The starting design is an 81-residue minibinder directed at a hydrogenase maturation protease from a Euryarchaeota archaeon. No experimental measurements enter this work: structures and binding effects alike are computed predictions.

Target sequence: MICMSRKKLLVLGIGNPILSDDAVGILAAREIRNRNIPGVDVEELSASGIEVMEVMLDREKVVIVDAIMLPDGHPGDVFILREEDFLKTVHASSPHGINLPTAIALGRQTAPGRMPGEIVFIAMQVENIDTFSETLSPRIESKITGLVDTVEGELRKGSNK

Starting binder sequence: PSKEEMAEAIQEGIDEAEELIKQVDKDHPYYELAKKTLDLLKEALERFKKVKGERYKQMYKDIMDDIELLKALVKAAIAQQ

A model of the two together, with the target as the first chain:
């Protein structure tokens, strides 16, 4: 049987590429794809809760990349949150954060053996998600490579060769 | 369907989710997540009422999908109790 097995590592970029800084997760995911990192799948989603759960199935580790808008955050700051942290404290701070923790929780209740053992949320503080634009704000654009490097670093943690 | 009718449908979905959450044990691992998600959906309804332009139709679809996702989580939690 020829089977196209899912890779064990997934980068999931979430956002909307026509709403300025709301594209940052999508654009970071695209750059991870362009780096051609072995063993890594990349998916881009505009925050459908069911699709988020489904793309995570049969992975060992998922790194979610998204925008965040904390009231006291500084544009360009990068936050790395483990699953337990973002389920409890920060899902409300992303424009797509209502359904991410809920979809993960649903998957763990209904398909526990197929959900990844590790889920990490990497988010960049942004400043404009309401403008129809295919361009990032200048400050966010200047920092996106640092975000991508952070994502790649997370993918390499725990790797033993 | 009018924007007002959409707001009424969202409110009805929120009310249904709230009643389901009352059936979840308060010490269930996902009880607090469900409560926070419900509060966020209530805030989303208030933003929906204030939005101008044609974006309200997509907001409606997104909010209703999120309500159904929350209801699915809560029903699964109830079934495991």

The binder rests its second and third helices on the target. From helix 2, Y30 lies against target A105 and Q109, and L33, L40 and L41 cover a patch formed by target H91, I98 and P101. Binder K36 hydrogen-bonds to the backbone of target K88, and binder T37 to target T102. From helix 3, L69, A72 and L73 sit along the target helix that carries T102 to L106, flanked by hydrogen bonds from binder D66 to target N99 and from binder Q80 to the backbone of target Q109.

Each step mutates the incumbent, the best design so far, and is judged against it.

## Step 1: position 77

A to V at position 77, in helix 3, is predicted to stabilize the complex. The alanine only grazes target Q109, whereas valine packs against it, so the extra methyl groups probably fill space at the edge of the interface. V77 is carried forward.

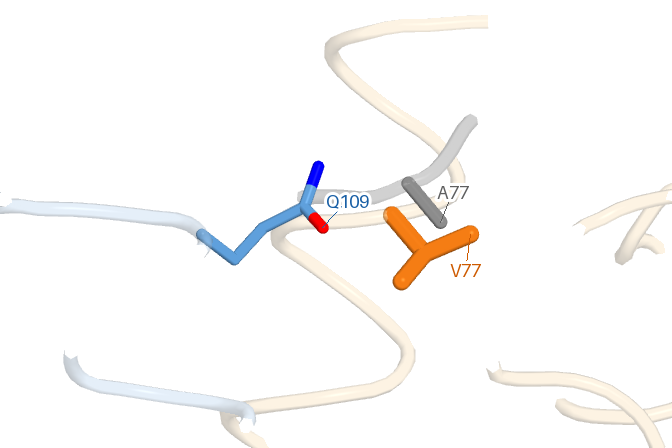
A to V at binder position 77 beside target Q109, with the old side chain in gray, the new one in orange and target residues in blue. Throughout, dashed lines are the polar contacts of just the one model drawn; the discussion ignores those that don't recur across predictions.

## Step 2: position 76

A to F at position 76 comes out far behind in the prediction. This helix 3 alanine lightly touches target L106, Q109 and T110. Phenylalanine settles on T110, but binder V77 and Q80 lose their hold on target Q109, suggesting that the ring is too bulky and displaces its neighbors.

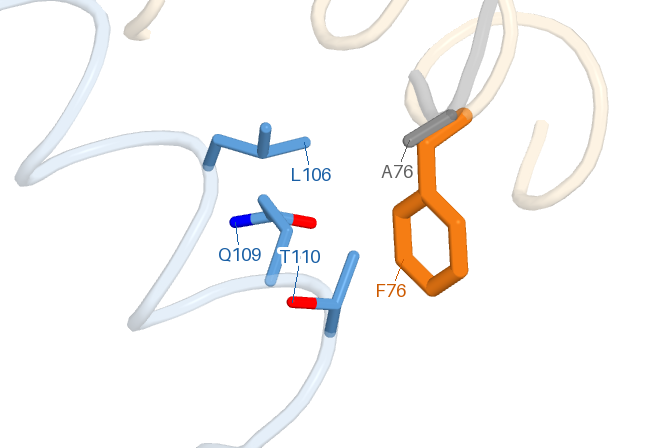
A to F at binder position 76, with target L106, Q109 and T110.

## Step 3: positions 66 and 73

D to E at position 66 and L to E at position 73 are together predicted to destabilize the complex severely. In the incumbent's helix 3, D66 contacts target I98 and hydrogen-bonds to N99, while L73 lies on target T102, A105 and L106. The variant cannot be placed reliably, so its contacts are unknown. A charge on that largely nonpolar surface is a plausible cause, though the mutations are not separated.

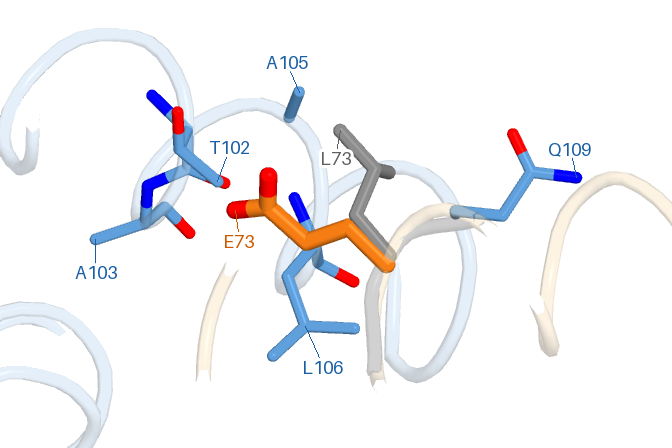
L to E at binder position 73, with the variant overlaid on the earlier pose near target T102, A103, A105, L106 and Q109.

## Step 4: position 80

Q to V at position 80 leaves the prediction essentially unchanged. At the end of helix 3, the glutamine packs against target Q109 and hydrogen-bonds to its backbone and side chain; valine hardly reaches it. Those bonds may be worth little because water can replace them. The incumbent stays.

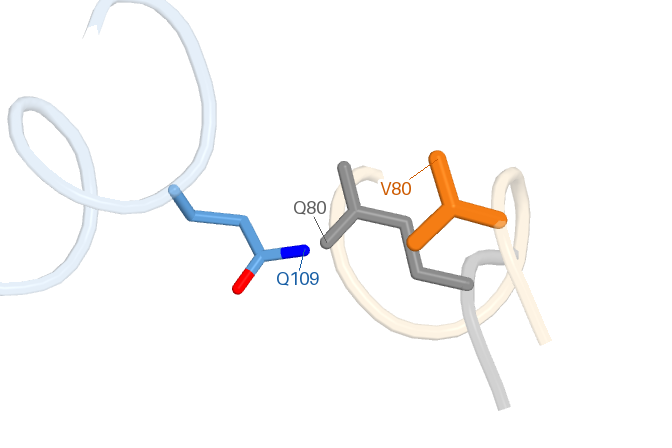
Q to V at binder position 80, with target Q109.

## Step 5: position 80

With Q to N at position 80, the design again draws level in the prediction. Asparagine keeps the amide but is shorter, and only brushes target Q109. Q80 stays, though its contacts appear dispensable.

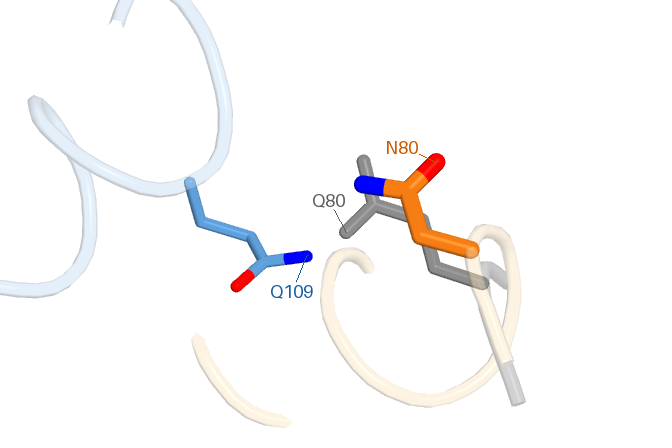
Q to N at binder position 80, with target Q109.

## Step 6: position 54

E to R at position 54 comes out ahead in the prediction. Neither side chain, in the loop between helices 2 and 3, makes lasting contact with the target, so the contacts do not explain the gain. A longer-range effect of the charge reversal is possible. R54 joins the incumbent.

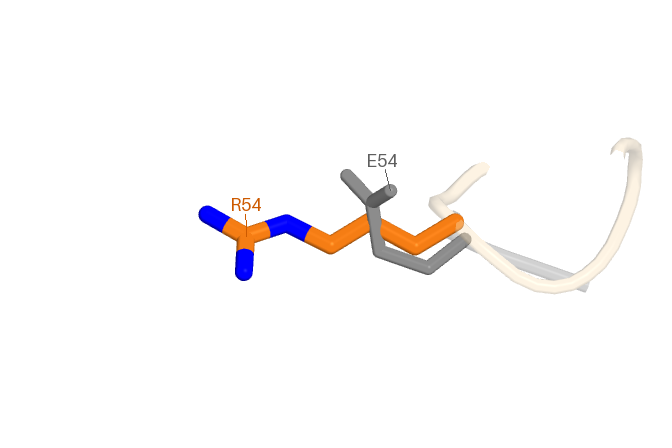
E to R at binder position 54, with the old binder overlaid on the new pose and no target residue near enough to draw.

## Step 7: positions 33 and 70

Combining L to M at position 33 with L to I at position 70 is predicted to destabilize the complex. In helix 2, L33 rests on target L87 and P101; methionine keeps P101 but trades L87 for T102 and A105. In helix 3, isoleucine firms up a faint contact with target T102. Binder L69 and L73 also gain packing, on target I50 and Q109 respectively. The added contacts evidently do not amount to a better fit, and neither mutation can be singled out.

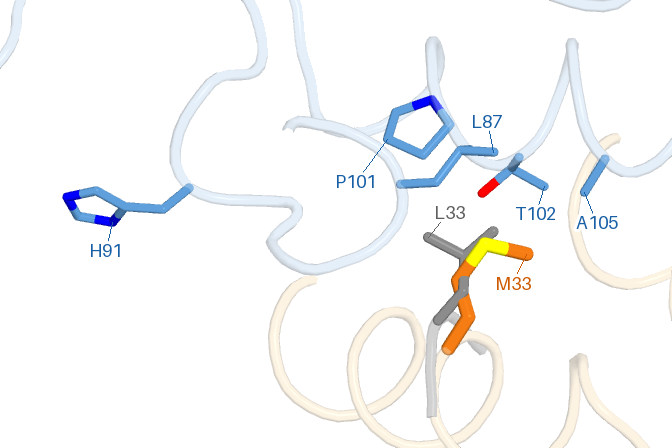
L to M at binder position 33, with target L87, H91, P101, T102 and A105.

## Step 8: position 30

Y to N at position 30, in helix 2, makes no clear difference to the prediction. The tyrosine's packing on target A105 gives way to a hydrogen bond with target Q109, and binder K36 gains contact with target H91. The exchange appears roughly even, and the incumbent keeps Y30.

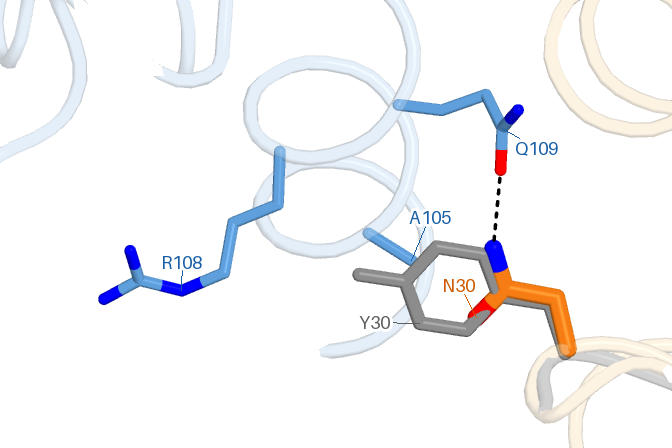
Y to N at binder position 30, with target A105, R108 and Q109.

## Step 9: position 55

R to H at position 55 comes out about even in the prediction. This loop arginine forms a salt bridge with target D130 and lies against F132. Histidine retains only the F132 contact, which suggests that the salt bridge adds little in this pose. R55 remains.

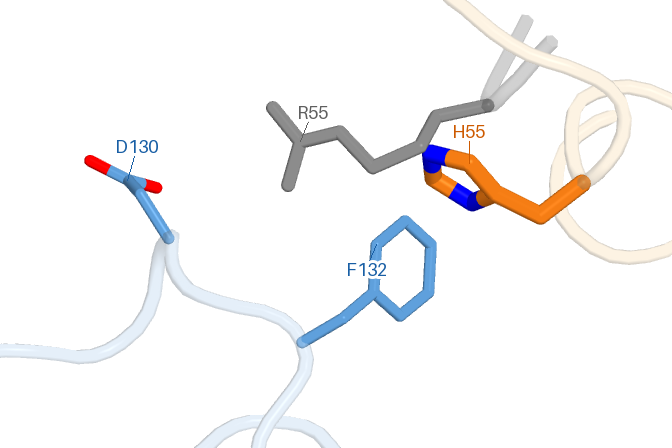
R to H at binder position 55, with target D130 and F132.

## Step 10: positions 37 and 69

T to L at position 37, paired with L to I at position 69, falls far behind in the prediction. In helix 2, T37 hydrogen-bonds to target H91 and T102, while leucine can only pack, on I98 and T102. In helix 3, isoleucine keeps target G49, T102 and A103 but exchanges N99 for I50 and L106. Binder L33 also leaves target P101, while binder Y30 reaches target Q109. Losing the threonine hydroxyl may be costly, but the altered branching at 69 could contribute too.

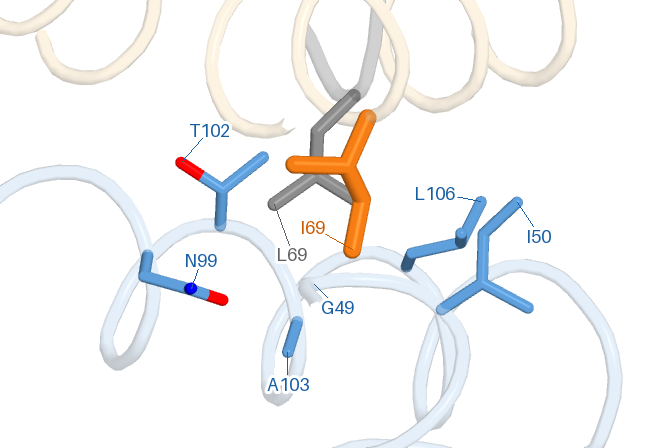
L to I at binder position 69, with target G49, I50, N99, T102, A103 and L106.

## Step 11: positions 30 and 65

Y to N at position 30 together with D to G at position 65 is predicted to stabilize the complex. N30 again swaps packing on target A105 for a hydrogen bond to Q109. In helix 3, D65 has no persistent target contact, whereas glycine just meets target S48 and G49.

The pose shifts. Binder L40, L41 and D66 leave target I98, binder R54 reaches target F132, and binder R55 gains a salt bridge with target D22 and a hydrogen bond to the backbone of target P95. Because N30 alone is neutral, the gain points to G65, by itself or in concert with N30. Removing the side chain probably lets helix 3 approach the target loop. Both mutations are carried forward.

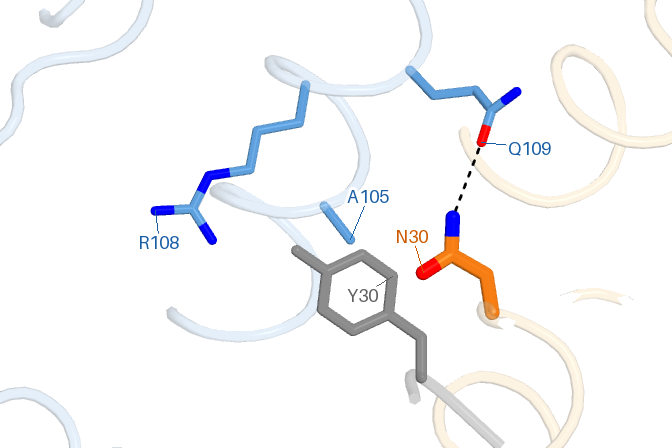
Y to N at binder position 30, with target A105, R108 and Q109.

## Step 12: positions 54 and 66

R to E at position 54 with D to N at position 66 comes out behind in the prediction. Glutamate still touches target F132, as arginine does. Asparagine preserves the aspartate's hydrogen bonds to target S48 and the N99 backbone and adds a bond to the G97 backbone, but binder E68 and A72 lose target I50. Undoing step 6 could account for the setback, although N66 is not tested alone.

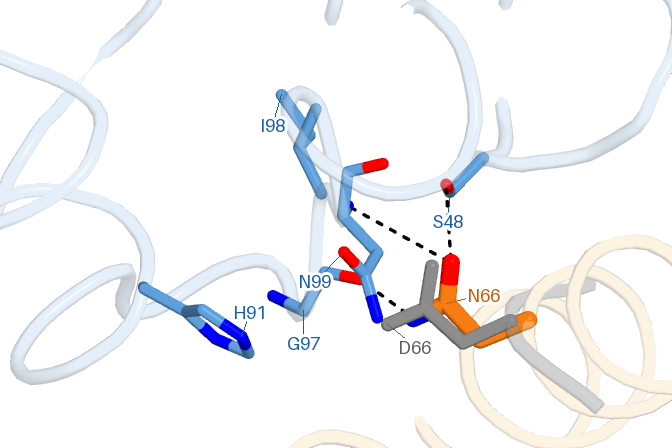
D to N at binder position 66, with target S48, H91, G97, I98 and N99.

## Step 13: position 77

V to S at position 77 is predicted to destabilize the complex strongly. Serine replaces packing on target Q109 with a hydrogen bond, and the backbone of binder A76 also bonds to that residue, while binder Q80 loses its bond to the Q109 backbone. Taken with step 1, this suggests that nonpolar bulk serves better here than a polar partner.

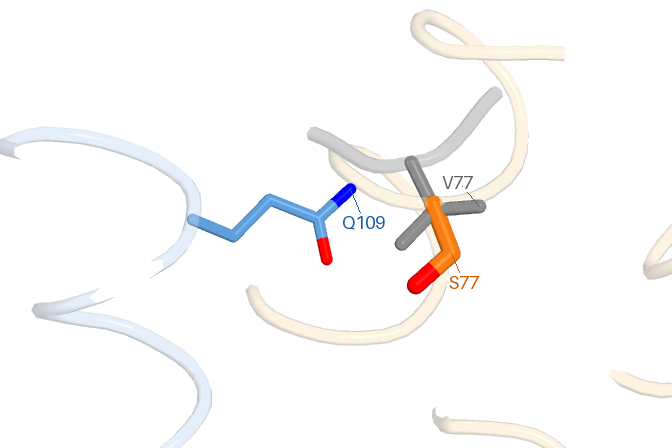
V to S at binder position 77, with target Q109.

## Step 14: position 55

R to D at position 55 puts the design far behind in the prediction. In the shifted pose, the arginine pairs with target D22, hydrogen-bonds to the backbones of P95 and I129, and packs against D130. Aspartate touches only target F132, and binder Q58 loses target N16 and H96; new packing by binder K36 and L69 does not compensate. Unlike the histidine tolerated in the earlier pose, aspartate brings negative charge toward an acidic patch, which probably repels it.

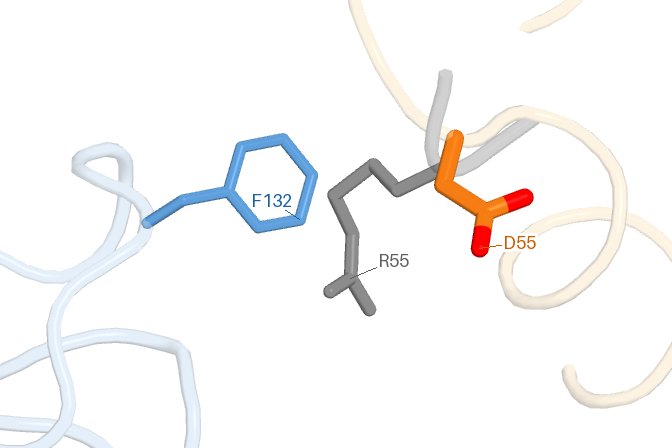
R to D at binder position 55, with the old binder overlaid on the new pose near target F132.

## Step 15: position 36

K to R at position 36, in helix 2, is predicted to destabilize the complex. The charge is conserved, but the side chain's contact moves from target L87 to H91. Binder R55, Q58 and D62 lose interactions with target P95, H96 and A47 respectively, so the larger head group may disturb how the binder seats.

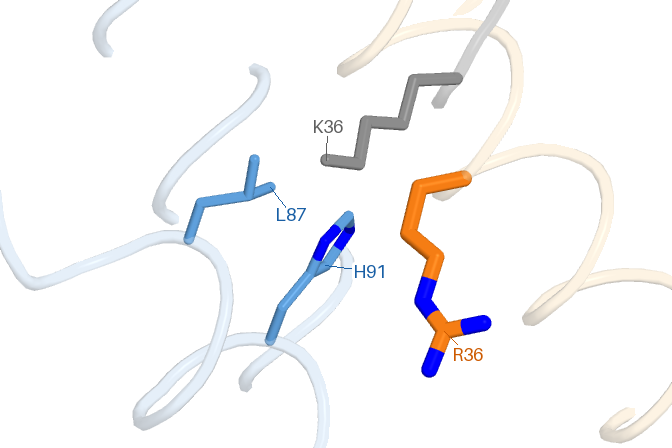
K to R at binder position 36, with target L87 and H91.

## Step 16: positions 54 and 80

R to T at position 54 plus Q to Y at position 80 comes out far behind in the prediction. Threonine loses target F132, and tyrosine gives up the glutamine's hydrogen bonds, scarcely touching target Q109. Binder L69 gains target N99 and T102, but binder R55 loses its links to target D22, P95 and I129. The earlier tolerance at 80 casts suspicion on the loop mutation, though a bulky tyrosine is not ruled out.

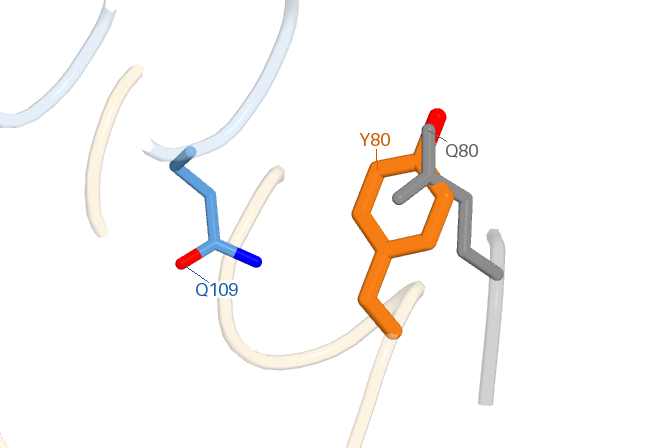
Q to Y at binder position 80, with target Q109.

## Step 17: positions 33 and 66

L to I at position 33 and D to M at position 66 are jointly predicted to cause a large destabilization. Isoleucine keeps the contact with target P101. Methionine packs on target I98 and N99 but cannot reproduce the aspartate's hydrogen bonds to S48 and the N99 backbone. Binder R54 also loses target F132, and binder R55 its bonds to target D22 and P95. The lost polar anchor at 66 is a likely, though unisolated, cause.

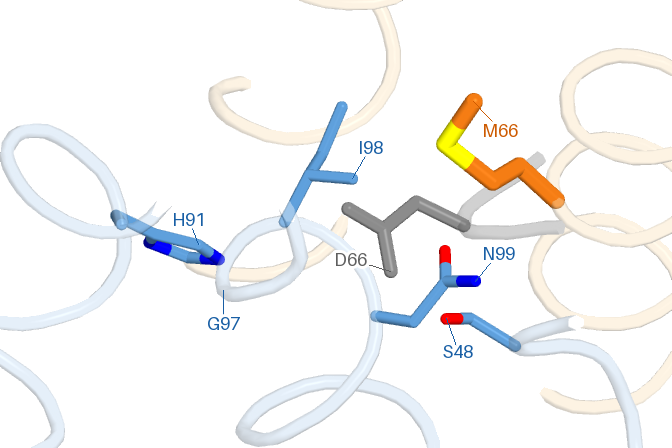
D to M at binder position 66, with target S48, H91, G97, I98 and N99.

## The resulting design

The best design overall comes from step 11 and carries Y to N at position 30, E to R at 54, D to G at 65 and A to V at 77. It comes out far ahead of the start in the prediction, with a confidently modelled interface.

Final binder sequence: PSKEEMAEAIQEGIDEAEELIKQVDKDHPNYELAKKTLDLLKEALERFKKVKGRRYKQMYKDIMGDIELLKALVKAVIAQQ

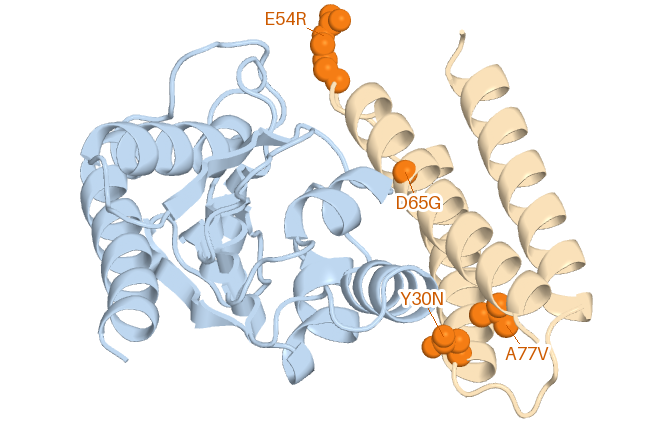
The whole final complex, with the target in pale blue, the binder in pale orange and side chains that differ from the start as orange spheres.

The predictions favor compact nonpolar side chains along the target helix from T102 to Q109. Binder L69, A72 and L73 cover this surface and nearby target I50, while valine at 77 packs on target Q109. Helix 2 supports them with L33 on target P101, K36 and L40 on target L87, and the T37 hydroxyl bonded to target T102.

Against the target's loops, the predictions favor a close, polar fit: glycine at 65 in the N30 background, D66 bonded to target S48 and N99, and Q58 and D62 engaging target H96. Arginine is favored at 54 and suits 55, where it meets acidic target D22. Positions 30 and 80 tolerate some variation despite their contacts with the target.

The predictions argue against a large ring at 76, serine at 77, aspartate at 55 and arginine at 36. Less certainly, since the evidence comes from paired mutations, they disfavor a charge at 73 and nonpolar replacements for the hydrogen-bonding residues at 37 and 66.